# Mutations of a minibinder against a Cellulomonas DUF1801 protein

The target was a DUF1801 domain-containing protein from unclassified Cellulomonas.

Target sequence: MAENVEEYLETFEPDVQGILQSVRLAIHRGVPGASEEIHEGVPAILLGDRCAFHFGGTAHDVRLSPVPHFDGPLEADVSRYRADDDAVCFLYTEDVPYELIQHLASAIGAQHLETQQPTV

Starting binder: GEEEEEEEEEKLIREIMKVLEELLEEPPEWRFPAKIILRHAKKYLKKGLSVKSIVIMVRNFARMIKEEDEEAAEKLLELAERLAAQ

Backbone model:
């Protein structure tokens, strides 16, 4: 079992590893303060001490979950990639939309900051 | 030959590393992504890991930063494509 995200990603074939690393870059571009851990064998993106979402690779795609439903144009951009159980999936054989992934990560991050703010 | 290709690959990777190191001194939002790519580049130089993953990472990173640092993005894309041609 991988002990960190880097070890996890290194288990994939080179082309897939490059794609997964690029997804990882887009996520951190969208949420500059995020950290990473392995939770139950899968990379987790944390804001402070809270897990915001996971990402990982399958044989055919990279999956981010959970991705909440958004109000407005971001949801329209995401809808074609939605799968079951609030997962969003991107096939390795297609152009992965890294700018969209950056925006997804940023939106999820903003939502978590709202719930983490203490009452004044 | 293969020795000349490996020397050119190493040279291109060191040029990519130089551009990334300059980015570490600029906007803080790029520090973590640039460090990830640098870590992979260093592993390639030490262990001979696949250059294919580095090409993909650099290509995509260049596209991500293009609107904010077009000069760095264009340089990184040029280097990635030269590296891919090896």
């Amino acid at each position: 079992m991988a002990e960190n995200v880097e070890e996890y990603l290194e288990t994939f074939e080179p082309d897939v590893q490059g794609i997964l690393q690029s997804v990882r870059l887009a996520i951190h571009r969208g949420v500059p303060g995020a950290s990473e851990e392995i939770h139950e064998g899968v990379p987790a993106i944390l804001l402070g001490d809270r897990c915001a979402f996971h990402f990982g690779g399958t044989a055919h795609d990279v999956r981010l979950s959970p991705v909440p439903h958004f109000d407005g144009p971001l949801e329209a951009d995401v809808s074609r990639y939605r799968a079951d159980d609030d997962a969003v999936c991107f096939l390795y054989t297609e152009d992965v939309p890294y700018e969209l992934i950056q925006h997804l990560a940023s939106a999820i991050g903003a939502q978590h900051l709202e719930t983490q703010q203490p009452t004044v | 030959g293969e020795e000349e290709e490996e020397e050119e690959e190493e040279k291109l990777i060191r040029e990519i590393m130089k551009v990334l190191e300059e980015l570490l001194e600029e906007p803080p939002e790029w520090r973590f992504p640039a460090k990830i790519i640098l870590r992979h580049a260093k592993k390639y130089l030490k262990k001979g890991l696949s250059v294919k993953s580095i090409v993909i990472m650099v290509r995509n990173f260049a596209r991500m930063i293009k609107e904010e640092d077009e000069e760095a993005a264009e340089k990184l894309l040029e280097l990635a494509e030269r590296l891919a041609a090896q």

All structures and binding effects were computed rather than measured.

## Lysine 43 to tyrosine and methionine 64 to tryptophan

In our computational screen, mutating lysine 43 to tyrosine and methionine 64 to tryptophan was predicted to weaken binding. Lys43 had formed a salt bridge with target Glu10, while Met64 lay against target Leu25, Ala26 and Tyr98. The variant could not be placed reliably. Either the lost charge or the bulky indole could have been responsible.

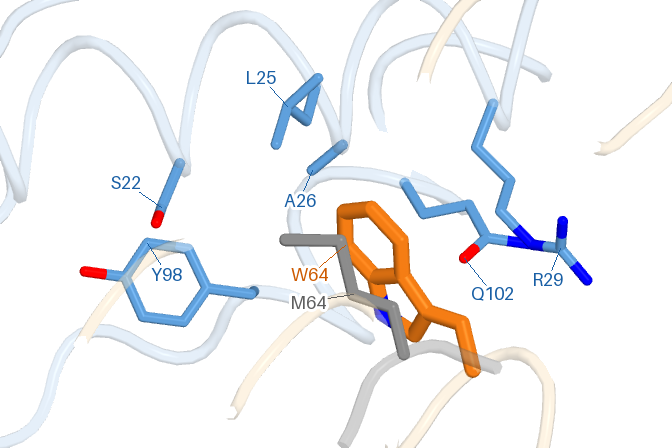
Methionine 64 to tryptophan near target Leu25, Ala26 and Tyr98, with the old side chain gray, the new one orange and target residues blue. Only one of the repeated predictions is pictured each time, with dashes for its possible hydrogen bonds; the text follows the consensus of the predictions, so the two can differ.

## Proline 33 to glutamate and phenylalanine 61 to methionine

For proline 33 to glutamate with phenylalanine 61 to methionine, the predicted consequence was a loss in binding. Pro33, in helix 2, had rested on target Leu25, which Phe61 grazed from helix 3. No dependable complex emerged. A carboxylate may have suited this nonpolar spot poorly, although the mutations were not separated.

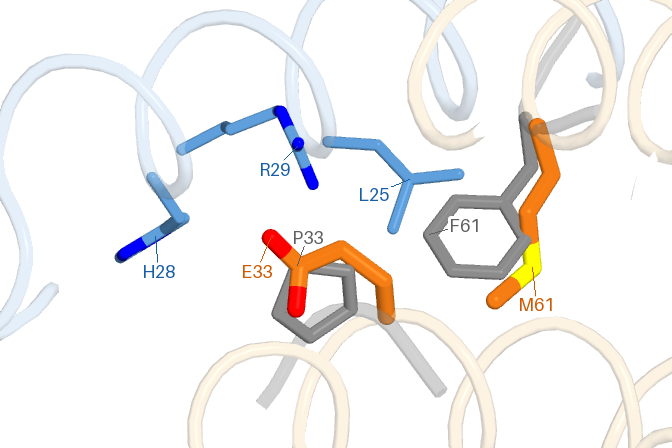
Proline 33 to glutamate and phenylalanine 61 to methionine, with target Leu25, His28 and Arg29.

## Serine 53 to aspartate

Judged against the incumbent, serine 53 to aspartate was predicted to diminish binding. Ser53, in helix 3, had lightly contacted target Pro14 and Gly18, and the variant's position was uncertain. Aspartate plausibly brought a charge into a close-fitting site, near the like charge of target Asp15.

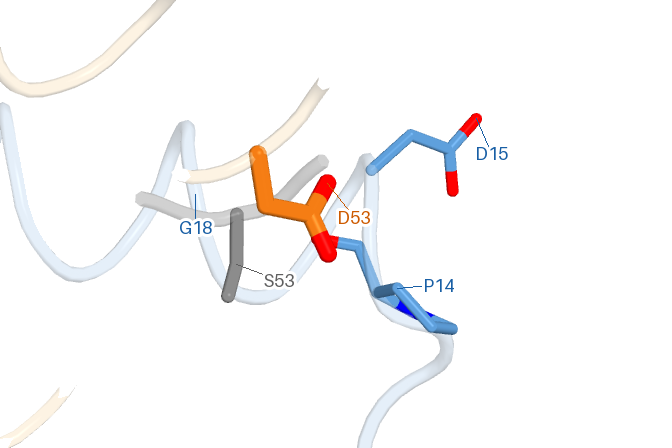
Serine 53 to aspartate, with target Pro14, Asp15 and Gly18.

## Isoleucine 56 to asparagine and phenylalanine 61 to tyrosine

The screen predicted weaker binding for isoleucine 56 to asparagine with phenylalanine 61 to tyrosine. Ile56 had covered target Asp15 and Gly18, and Phe61 had skirted target Leu25. The variant had no trustworthy binding mode. Both mutations added polar groups to helix 3, which may have been costly to bury.

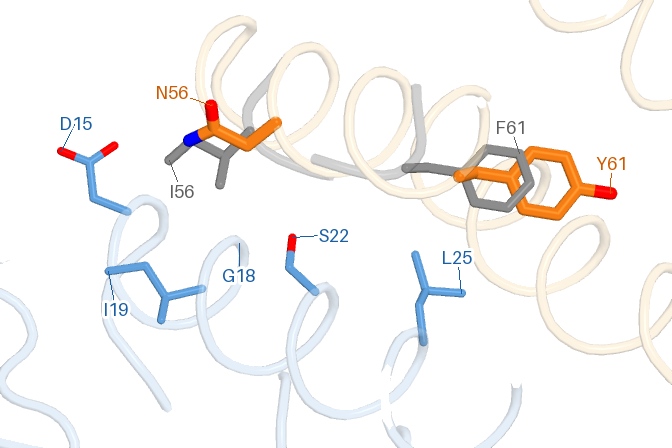
Isoleucine 56 to asparagine and phenylalanine 61 to tyrosine, with target Asp15, Gly18 and Leu25.

## Lysine 11 to arginine and phenylalanine 32 to serine

Lysine 11 to arginine with phenylalanine 32 to serine produced a predicted gain in binding. Position 11, in helix 1, made no persistent target contact with either side chain. Phe32 had leaned on target His28 and Glu36, whereas Ser32 only brushed His28, and binder Lys52 lost its salt bridge to target Asp15. These losses did not explain the gain, but suggested that the aromatic ring was dispensable. Both mutations were carried forward.

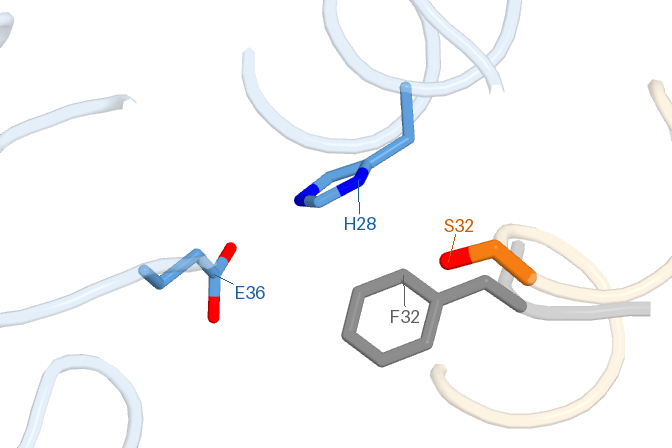
Phenylalanine 32 to serine, with target His28 and Glu36.

## Isoleucine 37 to leucine and serine 53 to tryptophan

Relative to the new incumbent, isoleucine 37 to leucine with serine 53 to tryptophan greatly diminished predicted binding. Ile37 had contacted target Leu25, and Ser53 now sat against target Gln17. The complex could not be modelled with confidence. Tryptophan was probably too large for a site close to the target backbone, though leucine may also have contributed.

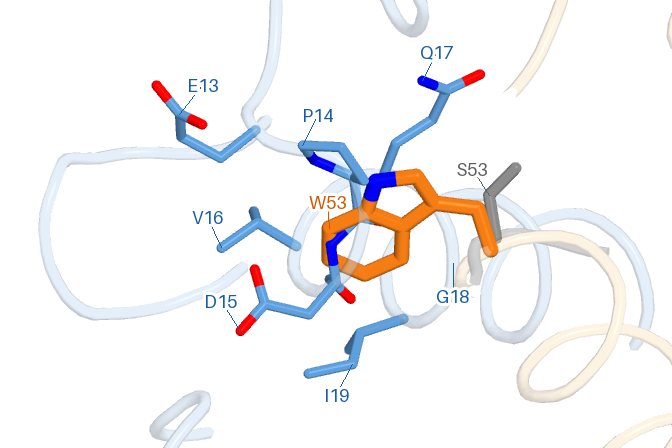
Serine 53 to tryptophan, with the variant superposed on the earlier design's pose near target Pro14, Gln17 and Gly18.

## Serine 32 to phenylalanine and histidine 40 to phenylalanine

In the screen, serine 32 to phenylalanine with histidine 40 to phenylalanine was predicted to weaken binding sharply. Ser32 had only grazed target His28, but His40 had hydrogen-bonded to target Glu6, Gln17 and Gln21. No reliable placement was found. A phenyl ring cannot make those bonds, but their loss could not be separated from the reversion at position 32.

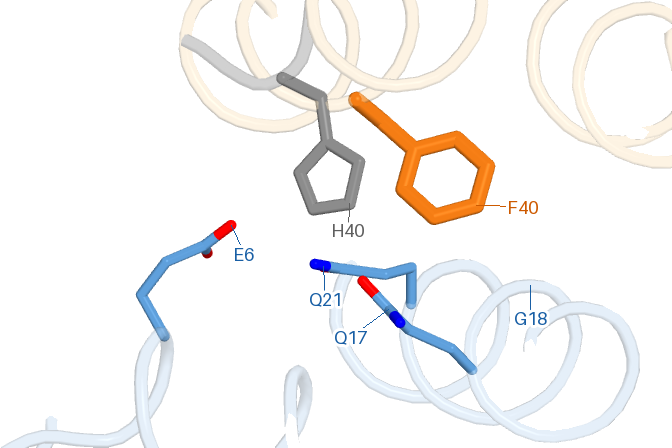
Histidine 40 to phenylalanine, with target Glu6, Gln17 and Gln21.

## Isoleucine 37 to valine

The computed consequence of isoleucine 37 to valine was a large gain in binding. Both side chains met target Leu25 from helix 2, and binder His40 gave up its hydrogen bond to target Gln17, so the contacts offered no clear explanation. Valine keeps the β-branch with one carbon fewer, which may have let the helix settle more comfortably over Leu25. This variant became the incumbent.

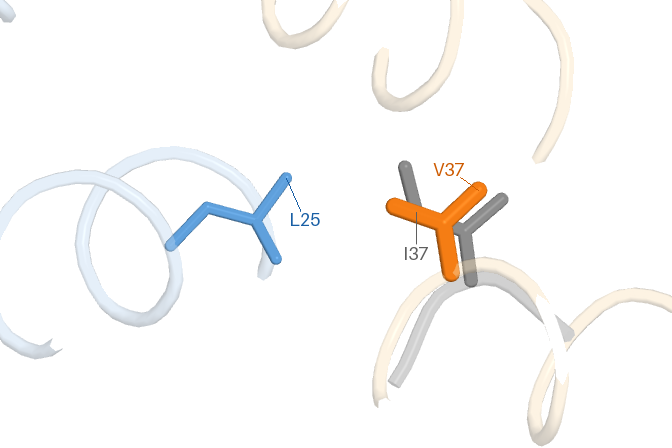
Isoleucine 37 to valine, with target Leu25.

## Methionine 64 to phenylalanine

Compared with the incumbent, methionine 64 to phenylalanine was predicted to confer much poorer binding. Met64 had nestled among target Leu25, Ala26 and Tyr98, with its backbone hydrogen-bonded to target Arg29. As with the earlier tryptophan variant, no convincing complex formed in the model. The site apparently accommodated a slender, flexible chain better than a rigid ring.

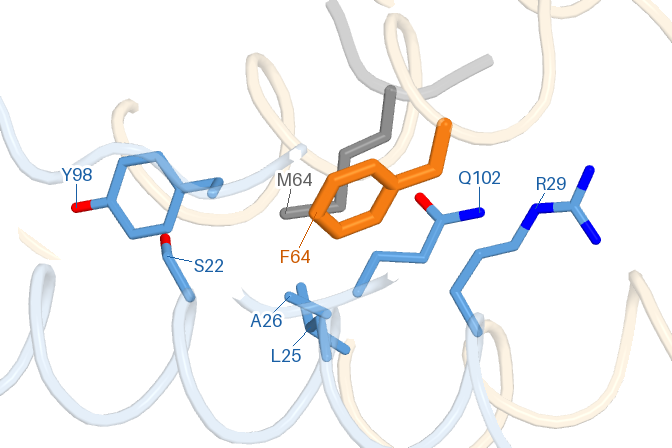
Methionine 64 to phenylalanine, with target Leu25, Ala26, Arg29 and Tyr98.

## Glutamate 7 to arginine and serine 53 to alanine

Our screen predicted that glutamate 7 to arginine with serine 53 to alanine would weaken binding. Binder position 7, in helix 1, had no lasting target contact before or after. Ala53 retained serine's contact with target Gln17, but binder Met57 lost contact with target Leu25. Removing the hydroxyl may have shifted helix 3, although an indirect effect of the charge reversal was also possible.

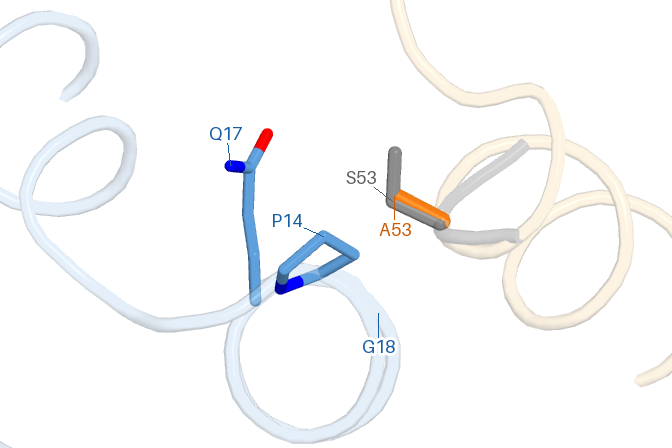
Serine 53 to alanine, with target Pro14, Gln17 and Gly18.

## Lysine 52 to glutamate and glutamate 68 to aspartate

Lysine 52 to glutamate with glutamate 68 to aspartate brought a large predicted loss in binding. In the incumbent, Lys52 was again salt-bridged to target Asp15, whereas Glu52 merely brushed target Pro14. Asp68 preserved the salt bridge to target Arg29, but binder Met64 parted from target Tyr98. Repulsion from Asp15 seemed the likelier cause, though the shorter acid at position 68 was not tested alone.

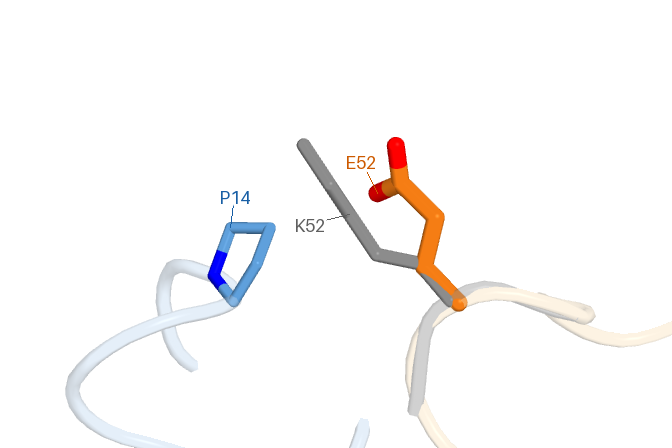
Lysine 52 to glutamate near target Pro14, with the old binder superposed on the new pose.

## Lysine 43 to arginine and leucine 49 to asparagine

Set against the incumbent, lysine 43 to arginine with leucine 49 to asparagine was predicted to improve binding. Lys43 had salt-bridged target Glu6 and Glu10; Arg43 lay along both but bridged only Glu10. In the following loop, Asn49 lightly touched Glu10, where leucine had made no stable contact.

Elsewhere, binder Lys47 gained a salt bridge to target Glu10, His40 a hydrogen bond to target Gln21, and Phe61 a contact with target Leu25. A cationic, more polar surface plausibly suited this acidic patch, although neither mutation could be credited alone. Both were retained.

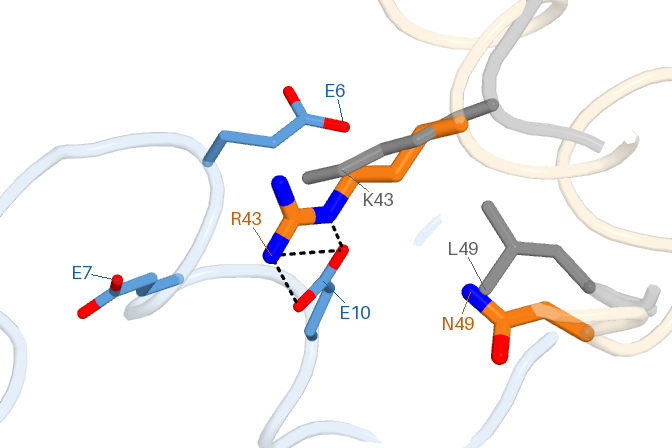
Lysine 43 to arginine and leucine 49 to asparagine, with target Glu6, Glu7 and Glu10.

## Isoleucine 56 to leucine

In the computational screen, isoleucine 56 to leucine was predicted to weaken binding. The side chain's contacts moved from target Asp15 and Gly18 to Gly18 and Ile19. Binder Lys52 shifted its packing from target Asp15 to Pro14, while Phe61 and Met64 lost contact with target Leu25 and Tyr98, respectively. Moving the branch point apparently disturbed the fit along helix 3.

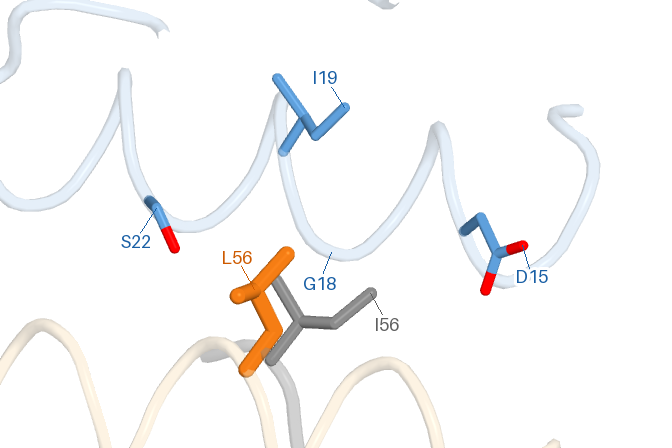
Isoleucine 56 to leucine, with target Asp15, Gly18 and Ile19.

## Proline 33 to leucine and histidine 40 to phenylalanine

For proline 33 to leucine with histidine 40 to phenylalanine, the modelled outcome was a loss in binding. Leu33 kept proline's contacts with target Leu25, His28 and Arg29. Phe40 rested against target Gln17 and Gln21 but forfeited histidine's hydrogen bonds to target Glu6 and Gln21, while binder Arg39 gained a salt bridge to Glu6. Both Phe40 variants thus fared worse, suggesting a preference for hydrogen bonding here, although neither isolated it.

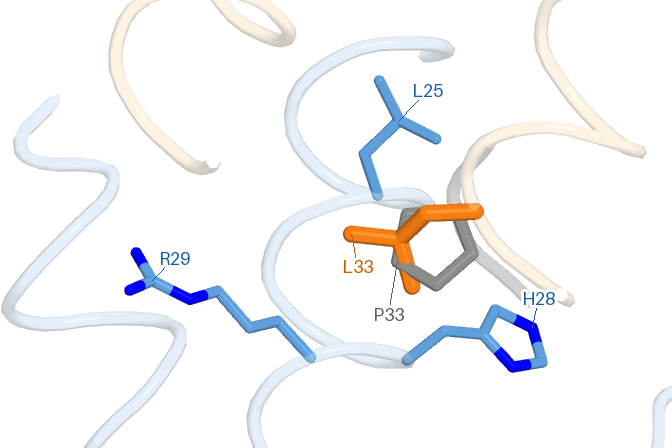
Proline 33 to leucine, with target Leu25, His28 and Arg29.

## Methionine 57 to leucine

Judged against the incumbent, methionine 57 to leucine was predicted to diminish binding greatly. Both residues contacted target Gln21 and Leu25, and binder His40 gained a contact with target Gln17. The contacts did not account for the loss; branched leucine may have fitted less well than unbranched methionine.

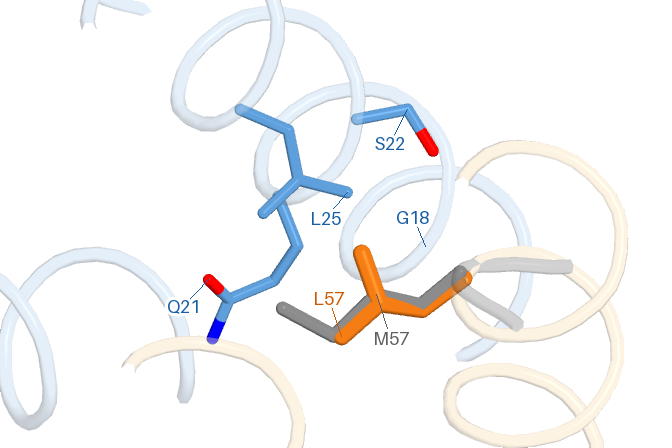
Methionine 57 to leucine, with target Gln21, Ser22 and Leu25.

## Isoleucine 56 to phenylalanine and isoleucine 65 to leucine

The screen predicted far weaker binding for isoleucine 56 to phenylalanine with isoleucine 65 to leucine. Ile56 had lain over target Asp15 and Gly18, whereas Ile65 only just reached target Arg29. The variant's placement was unreliable. Given the asparagine and leucine results, a shape mismatch at position 56 was plausible, though Leu65 could not be excluded.

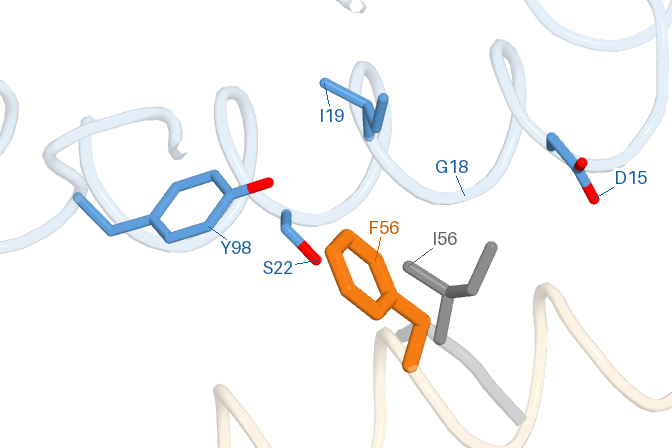
Isoleucine 56 to phenylalanine, with target Asp15, Gly18 and Ile19.

## Final design and target preferences

The best design combined Arg11, Ser32, Val37, Arg43 and Asn49. It had a confidently modelled interface and was predicted to bind far better than the starting binder.

Final binder: GEEEEEEEEERLIREIMKVLEELLEEPPEWRSPAKIVLRHAKRYLKKGNSVKSIVIMVRNFARMIKEEDEEAAEKLLELAERLAAQ

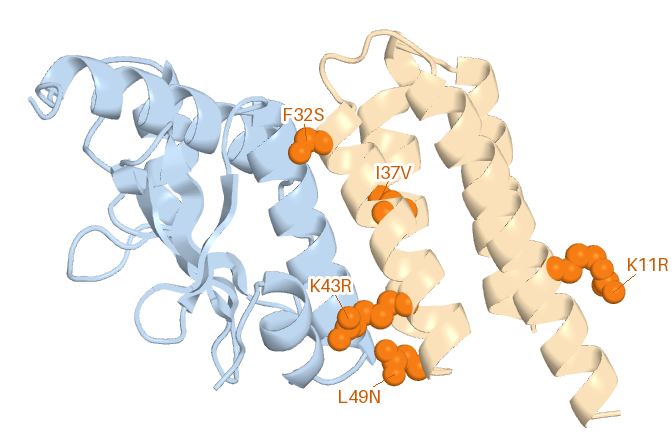
The final complex, with the target pale blue, the binder pale orange and side chains that differ from the start as orange spheres.

The predictions favored a closely fitted nonpolar core around target Leu25, formed by binder Pro33, Ile36, Val37, Met57, Phe61 and Met64. Single mutations supported valine over isoleucine at 37, methionine over leucine at 57 and methionine over phenylalanine at 64. Near target Gln17 and Gly18, small, neutral Ser53 and β-branched Ile56 fared best.

Around this core, the favored design matched polar groups and charges. Binder His40 hydrogen-bonded to target Glu6 and Gln21, and binder Asn60 to target Ser22. Binder Arg43 and Lys47 paired with target Glu10, Lys52 with target Asp15, and Glu68 with target Arg29. Of these positions, 47 and 60 were never varied, and the others changed only in paired mutations.

The predictions argued against aromatic bulk at binder positions 53, 56 and 64, acids at 33, 52 and 53, and phenylalanine at 40, with less certainty where mutations came together. Even conservative hydrophobic exchanges shifted predicted binding in either direction, so side-chain shape appeared to matter beyond hydrophobicity alone.